# Swapping residues in a nanobody against a Rothia DUF559 protein

The target is a DUF559 domain-containing protein from the bacterium Rothia. The site in question is a patch where helices, loops and a little strand come together.

Target sequence: MADLVNPLSESAGESLVVYFLDEFGFPPCQQQVWVEGGGRRYRPDFMWPECMIILEFDGNIKYAGSNREQVFGQQNEREAWLRGRGYNVVRTNWHEVIYRPQLLAEKLKRAFASAGVYL

Starting nanobody: QVQLQESGGGLVQPGGSLRLSCAASGFTIYSKAMRWYRQAPGEEREFVAFILAGGDDTNYADSVKGRFTISRDNGKNTLYLQMNSLKPEDTAVYFCVALISVNSNSWGQGTQVTVSS

Folding the sequences together gives this model.
Amino acid sequence: MADLVNPLSESAGESLVVYFLDEFGFPPCQQQVWVEGGGRRYRPDFMWPECMIILEFDGNIKYAGSNREQVFGQQNEREAWLRGRGYNVVRTNWHEVIYRPQLLAEKLKRAFASAGVYL
Amino acid sequence: QVQLQESGGGLVQPGGSLRLSCAASGFTIYSKAMRWYRQAPGEEREFVAFILAGGDDTNYADSVKGRFTISRDNGKNTLYLQMNSLKPEDTAVYFCVALISVNSNSWGQGTQVTVSS
């Protein structure tokens, strides 16, 4: 297990989330899917489109080394925009996935239950 | 077989009100997340409102918040959309949608709402 302060690479972080979902029995999610509306579009990290559930890997310095203020603003604005379009947004980060995965699993199970999907 | 049948659409003047109904059969409406979507001519379908399974938790698109109310009558197995303070931009075909399973939604055929003077 890595003890590094630095966050995982984007592709390594994505792979970790995929392994987590499979290990805890969640349905496969989609990536690379755009949400569009109001002249804007955003690509969530992971989503279950039919359930309108989005799993966002919390913004971190590894992605936005060029503009820290922009990264934080974009994530909060992006989440608000997604919620305004009817999505249930669940946030996580690499620390939670690695060290507190059962906490994340509980959050996701509640999101699915709210959609009427009991896992 | 799951079926959703919308009704209550029509022509209304700006500022008016309409109440849409969606009668469900083949499942218990309380047990599923239910939604309204709409589609204006030449546009993609857009989220309007939802109500969560097993409760009264709701959410609305920003464009309709404060004007539209989603509700259901479990005794009649019917979903409603009360639309107040209607605007021309609310003109669309409105669809009732049920999440049947994690990868499957059931859609009604839609009801036309036209807001015009």

Numbering runs sequentially along each chain, without an antibody scheme. Every structure and binding effect here is computed, not measured.

The site centres on three stretches of the target: Glu50 to Met52, Arg83 to Gly86, and Ser114 to Val117. The nanobody meets them with its binding loops, CDR1, CDR2 and CDR3, and with framework residue Phe47. Each candidate makes swaps in the incumbent, the best nanobody so far.

## Leu52 to Tyr, Val102 to Leu, Asn105 to Phe

Is this candidate predicted to bind better than the starting design, worse, or the same? Far worse. Originally, Leu52 in CDR2 rests on the target's Ser114. In CDR3, Val102 lies against target Pro27 and Cys51, while Asn105 hydrogen-bonds to the backbone of target Glu50. All three replacements are larger, and phenylalanine's side chain cannot make that bond. Either factor could matter, but the candidate has no reliable modelled position.

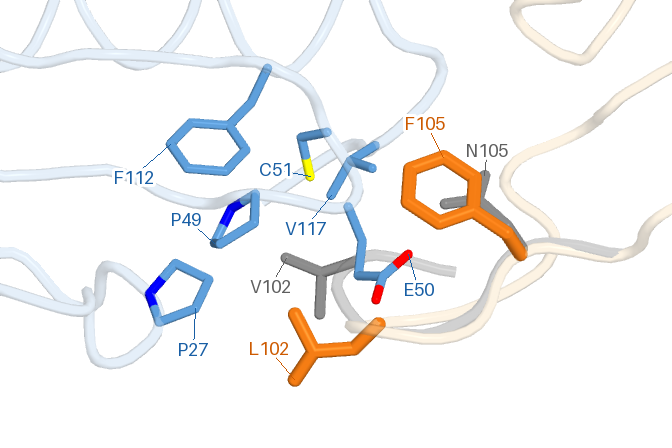
Val102 to Leu and Asn105 to Phe overlaid on the earlier pose, with old side chains gray, new ones orange, and target residues including Pro27, Glu50 and Cys51 blue. Throughout, dashed lines are the polar contacts of just the one model drawn; some don't hold up in repeat predictions, and the text doesn't count them.

## Leu52 to Val, Ala53 to Ile, Asn105 to Thr

With these swaps, would the modelled nanobody hold on more firmly? No, less firmly. In the incumbent, Leu52 touches the target's Ser114, and Ala53 bonds to it backbone to backbone. The new contacts are uncertain, though threonine may be too short to replace Asn105's bond to target Glu50.

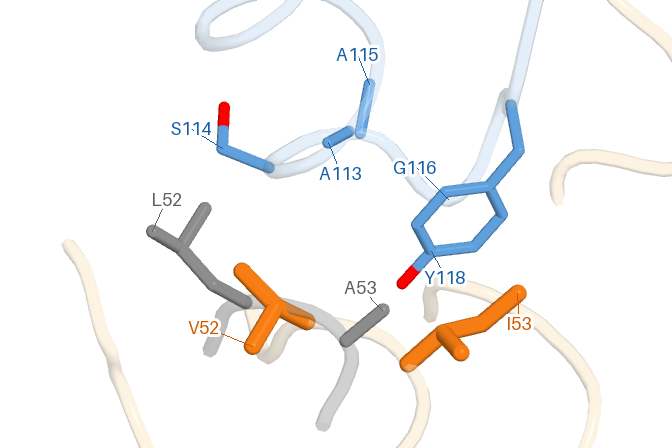
Ala53 to Ile and Leu52 to Val beside target Ser114, Ala115 and Gly116.

## Leu99 to Phe, Ser101 to Asn

Does this CDR3 pair disrupt the predicted association? Yes, severely. Leu99 nestles among the target's Glu50, Cys51 and Ala115, and Ser101 grazes target Val117. Enlarging both may crowd the loop, although no dependable structure emerges to confirm it.

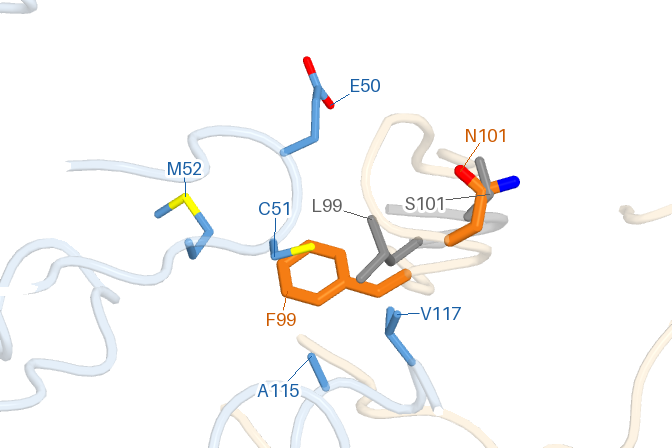
Leu99 to Phe and Ser101 to Asn near target Cys51, Ala115 and Val117.

## Arg35 to Val, Asn105 to His

Is computed binding better, worse or unchanged? Worse. Arg35 in CDR1 lightly touches the target's Glu50, Cys51 and Met52, the same stretch that Asn105 bonds to. Valine gives up reach and positive charge near an acidic residue, and histidine changes the hydrogen-bonding geometry. With the candidate's placement unresolved, both are only possible causes.

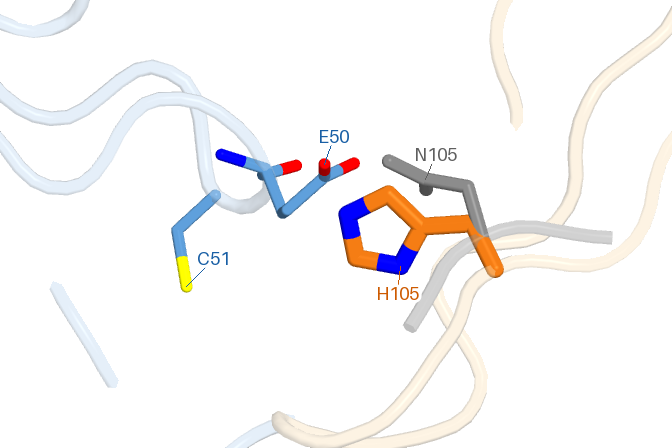
Asn105 to His, overlaid on the earlier pose, beside target Glu50 and Cys51.

## Asn59 to Tyr, Leu99 to Phe, Asn103 to Arg

Would this trio tighten the predicted grip? No, it loosens greatly. Asn59 in CDR2 hydrogen-bonds to the backbone of the target's Arg83, Leu99 sits against target Cys51 and Ala115, and Asn103 only brushes target Glu50. Aromatic rings might upset both the bond and the packing, but the new arrangement is too uncertain to read.

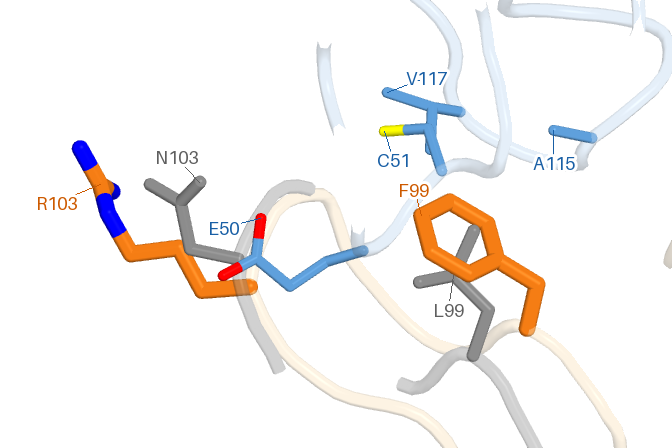
Leu99 to Phe and Asn103 to Arg near target Glu50, Cys51 and Ala115.

## Asn103 to Tyr

Does this lone swap disturb the modelled association? No, it is essentially unaffected. Where asparagine skims the target's Glu50, tyrosine lies on target Pro27 and hydrogen-bonds to the backbone of neighbouring Pro28. The nanobody's Val102 also picks up target Phe112. The contacts do not explain why these additions bring no gain, and the swap is not kept.

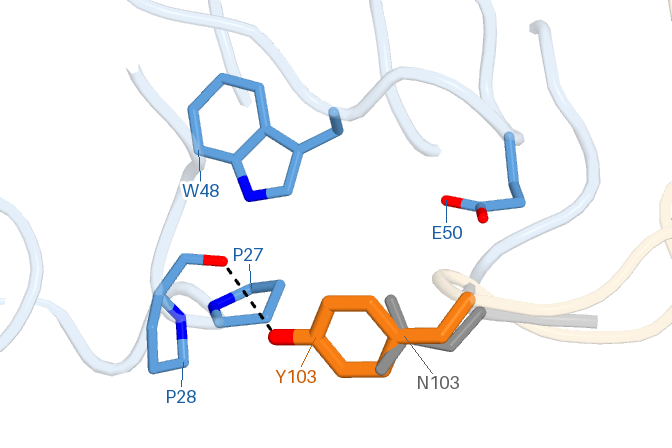
Asn103 to Tyr with target Pro27, Pro28, Trp48 and Glu50.

## Leu52 to Tyr, Asn59 to His, Asn103 to Ile

Should we expect better, worse or similar binding? Much worse, and the model finds no convincing fit. The swaps alter CDR2's packing against the target's Ser114 and its bond to target Arg83, plus CDR3's faint touch on target Glu50. Since position 103 tolerates tyrosine, the CDR2 changes are the likelier suspects, though neither is isolated.

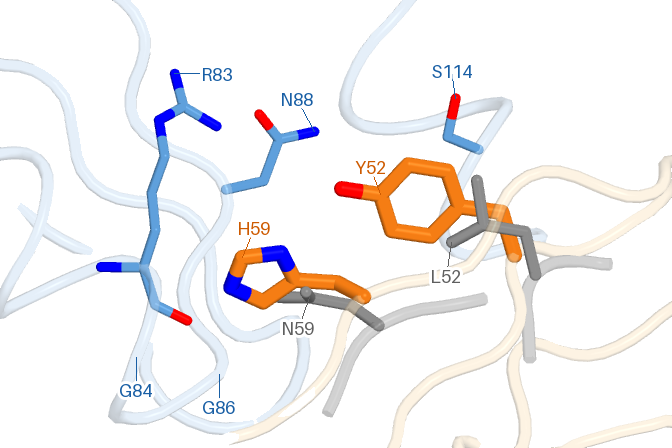
Leu52 to Tyr and Asn59 to His near target Arg83, Gly86 and Ser114.

## Ala33 to Thr, Arg35 to Tyr, Ser104 to Asn

Would these changes give a firmer hold in the model? No, a far weaker one. Little Ala33 in CDR1 fits against the target's Ala115, while Arg35 and Ser104 just reach target Glu50. A branched threonine and a broad tyrosine may suit that space poorly, but there is no trustworthy complex to inspect.

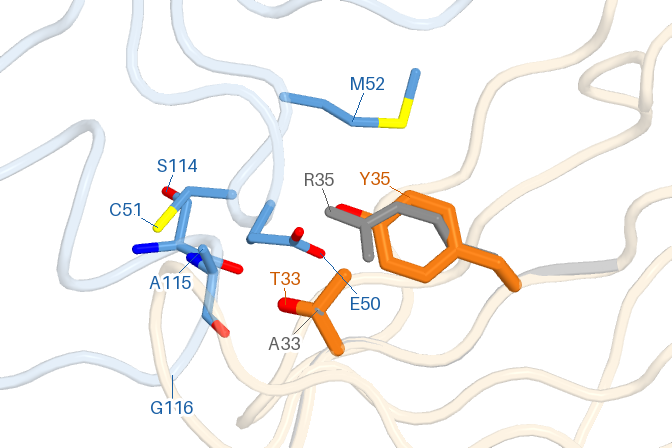
Arg35 to Tyr and Ala33 to Thr, overlaid on the earlier pose, near target Glu50, Met52 and Ala115.

## Ser101 to Leu

Does leucine here disrupt the computed association? Yes, badly enough that no clear binding position remains. Serine hardly touches the target's Val117, and a hydrophobic neighbour might seem a natural partner for valine. The result suggests instead that CDR3 needs a small residue here, for clearance or loop shape. That also fits the earlier loss involving asparagine at this position.

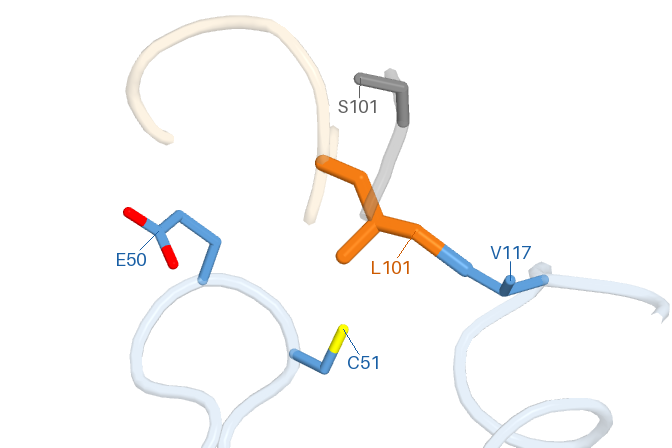
Ser101 to Leu with target Glu50, Cys51 and Val117.

## Arg35 to Gln, Leu52 to Tyr, Ser104 to Arg

Is predicted binding improved, reduced or level? Sharply reduced, with the new contacts undetermined. Near the target's Glu50, this candidate removes a positive charge at 35 and adds one at 104. It also replaces the leucine resting on target Ser114. Tyrosine at 52 again accompanies a large loss, hinting at excess bulk, but always in the company of other swaps.

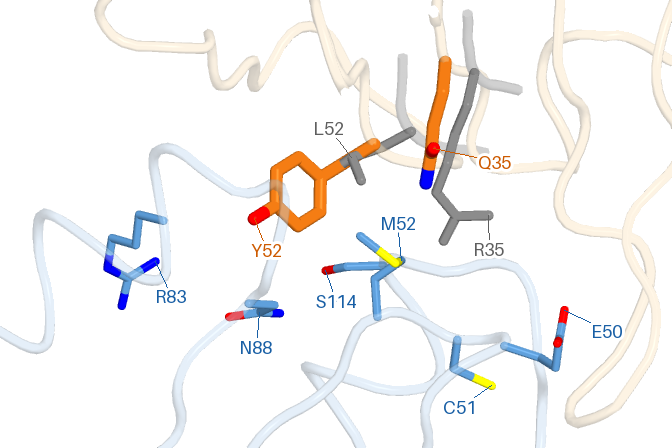
Leu52 to Tyr and Arg35 to Gln near target Glu50, Met52 and Ser114.

## Ala53 to Ile

Would isoleucine alone be expected to hold the target more firmly? No, about as firmly as before. Alanine's backbone bond to the target's Ser114 gives way to packing against target Gly116, and the nanobody's Val102 gains contact with target Phe112. The gains and loss may cancel. The starting design remains the incumbent.

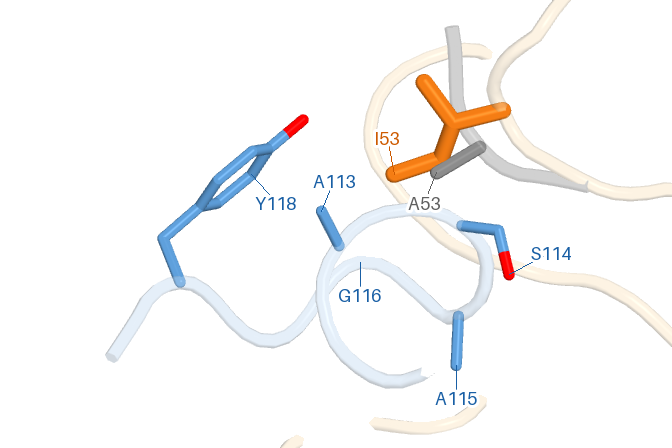
Ala53 to Ile beside target Ser114, Ala115 and Gly116.

## Arg35 to Thr, Val102 to Leu

Does this pair interfere with the modelled association? Yes, heavily, leaving no credible docked arrangement. Threonine probably cannot reach the target's Glu50 to Met52 stretch as arginine does, while leucine may overfill valine's place against target Pro27 and Cys51. Their effects cannot be separated.

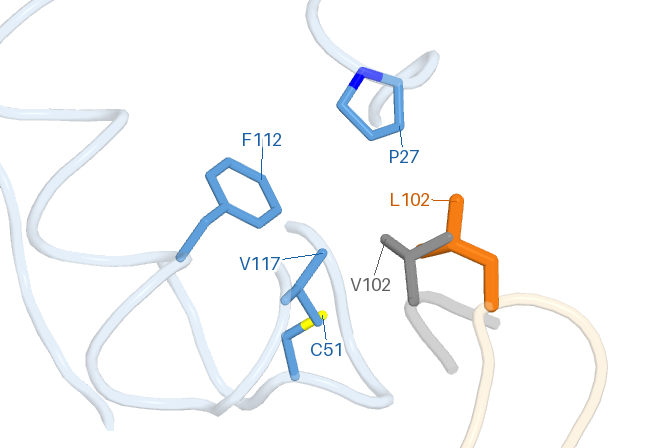
Val102 to Leu, overlaid on the earlier pose, with target Pro27, Cys51, Phe112 and Val117.

## Lys32 to Arg, Phe50 to Leu

Does predicted binding come out better, worse or the same? Better. Lys32 in CDR1 has no consistent target contact, whereas arginine keeps the charge and brushes the target's Ala115 and Gly116. In CDR2, Phe50 presses on target Gly86, which leucine only skims. Removing the ring may let the surfaces settle together, or arginine's new touch may help. Both swaps pass into the new incumbent.

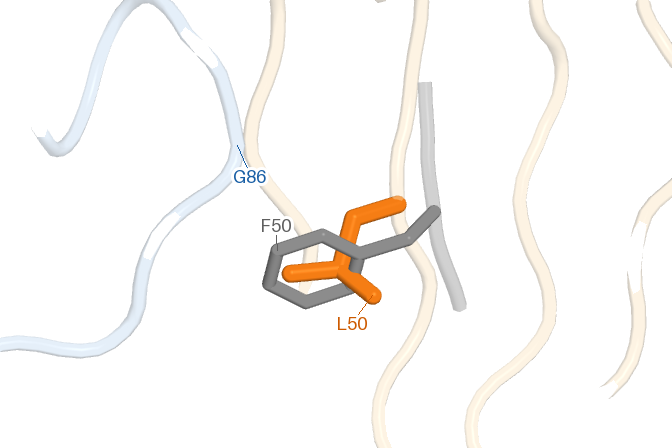
Phe50 to Leu opposite target Gly86.

## Leu52 to Ile

Would this swap make the computed hold firmer? Yes, firmer. Both isomers lie against the target's Ser114, but isoleucine branches closer to the backbone. Elsewhere, the nanobody's Arg35 gains a hydrogen bond to the backbone of target Cys51, so the benefit may come from a subtle shift in seating. This candidate becomes the incumbent.

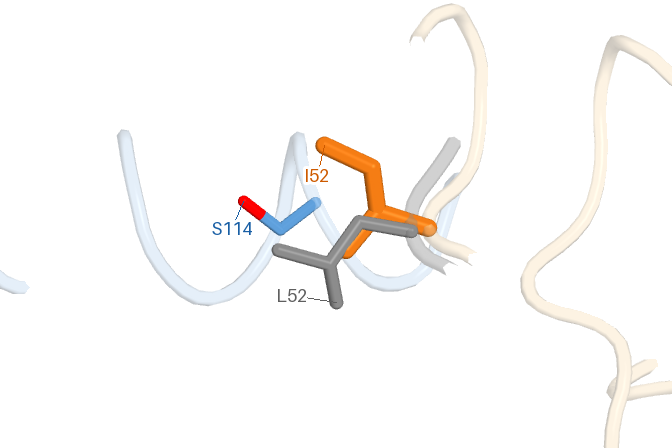
Leu52 to Ile beside target Ser114.

## Ala33 to Ser, Ile52 to Ala, Asn105 to Lys

Do these swaps disrupt the predicted association? No, they promote it. Ser33 retains alanine's packing and backbone bond with the target's Ala115, while Ala52 nearly lets go of target Ser114. Lys105 trades asparagine's bond to the backbone of target Glu50 for one to target Pro49. Its long chain lies along the target's Glu50 and Met52, and its positive tip forms a salt bridge with that glutamate.

Other nanobody residues adjust. Arg35 moves its hydrogen bond from target Cys51 to the backbone of target Gly86, Leu50 settles onto that glycine, and Leu99 exchanges target Glu50 for Met52. The salt bridge is an appealing explanation, but no swap is tested alone. All three join the incumbent.

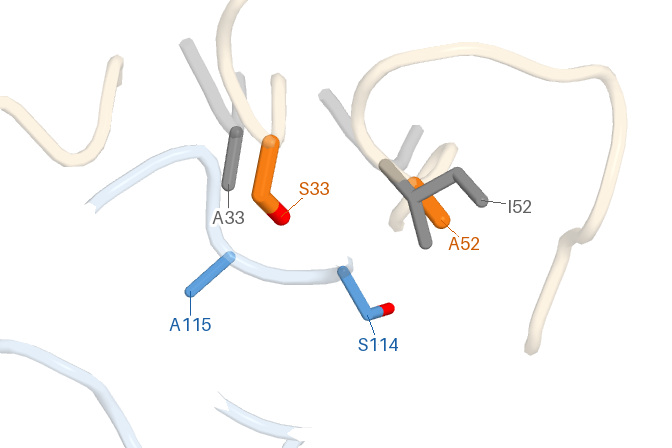
Ala33 to Ser and Ile52 to Ala beside target Ser114 and Ala115.

## Leu99 to Phe

On its own, is this swap better, worse or neutral for modelled binding? Worse. Phenylalanine touches the same target residues as leucine: Cys51, Met52 and Ala115. However, the nanobody's Arg35 loses its packing against target Met52, and Lys105 shifts its hydrogen bond from target Pro49 to Glu50. The ring seems to unsettle its neighbours, even though Val102 gains contact with target Val117. Leucine stays.

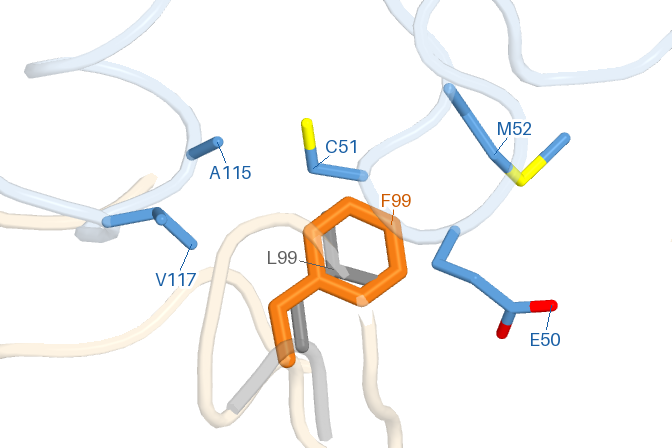
Leu99 to Phe among target Cys51, Met52 and Ala115.

## Ala53 to Trp

Would tryptophan strengthen the predicted hold? No, it weakens drastically, and the nanobody can no longer be placed with confidence. Alanine's backbone bond holds it close to the target's Ser114. Isoleucine is tolerated here in the starting design, so there appears to be some room, but probably too little for a double ring.

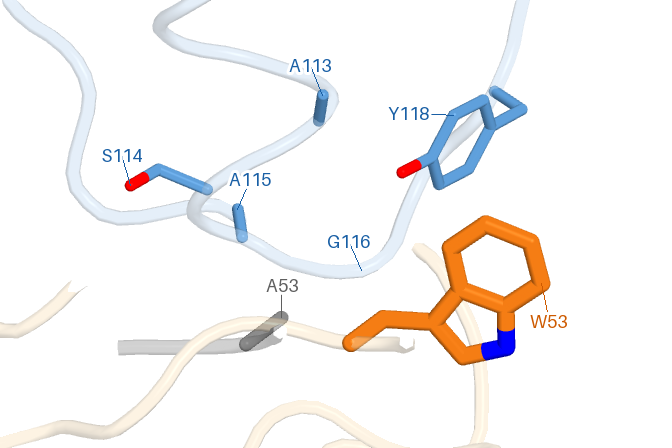
Ala53 to Trp near target Ser114, Gly116 and Tyr118.

## Leu50 to Thr, Ala52 to Asn

Does this polar pair disrupt the computed association? Yes, it does. Leu50 covers the target's Gly86, whereas the shorter threonine makes no lasting target contact. Asn52 sits more fully against target Ser114 than alanine does. Losing the cover over the glycine plausibly outweighs that, though asparagine could carry its own cost. Neither swap is kept.

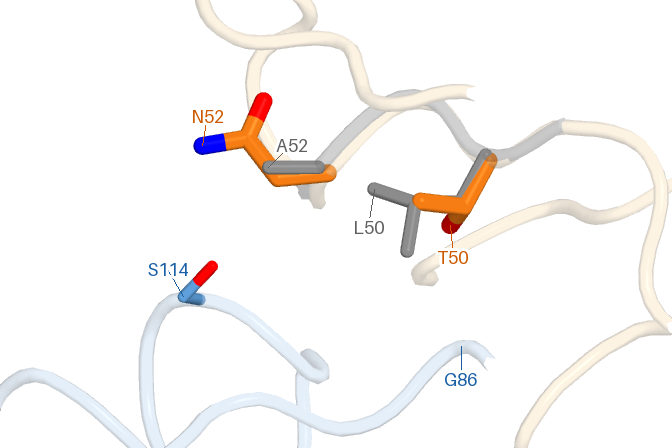
Ala52 to Asn and Leu50 to Thr with target Gly86 and Ser114.

## The resulting nanobody

The best design differs from the start by Lys32 to Arg, Ala33 to Ser, Phe50 to Leu, Leu52 to Ala and Asn105 to Lys. It is predicted to bind far better than the original, with a confidently modelled interface.

Final sequence: QVQLQESGGGLVQPGGSLRLSCAASGFTIYSRSMRWYRQAPGEEREFVALIAAGGDDTNYADSVKGRFTISRDNGKNTLYLQMNSLKPEDTAVYFCVALISVNSKSWGQGTQVTVSS

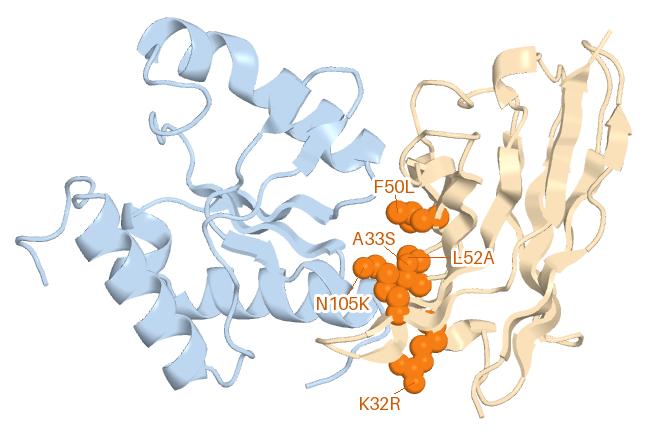
The whole final complex, with the target pale blue, the nanobody pale orange, and side chains that differ from the start as orange spheres.

## What this target wants

The predictions favor a binder that hydrogen-bonds to the target's exposed backbone. Nanobody Arg32 bonds to target Gly116, Arg35 to target Gly86, and Asn59 to target Arg83. The small Ser33 and Ala53 use their own backbones to pair with the target's Ala115 and Ser114. At 105, the best design has a long, positive lysine that reaches both the backbone of target Pro49 and the charge of target Glu50.

For packing, the models favor moderate aliphatic side chains: Leu50 on target Gly86, Leu99 among target Cys51, Met52 and Ala115, and Val102 on target Pro27. Framework Phe47, never varied, covers the target's Gly84 to Gly86. Position 52 does well with isoleucine, or with alanine alongside Ser33 and Lys105.

The clearest thing to avoid is misplaced bulk. Tryptophan at 53 and leucine at 101 each cut predicted binding sharply, and phenylalanine at 99 also lowers it. Tyrosine at 52 and replacements for Arg35, Asn59 or Val102 appear only in losing combinations, so those warnings are less certain. Extra contact alone is not enough, as tyrosine at 103 touches more of the target without improving the prediction.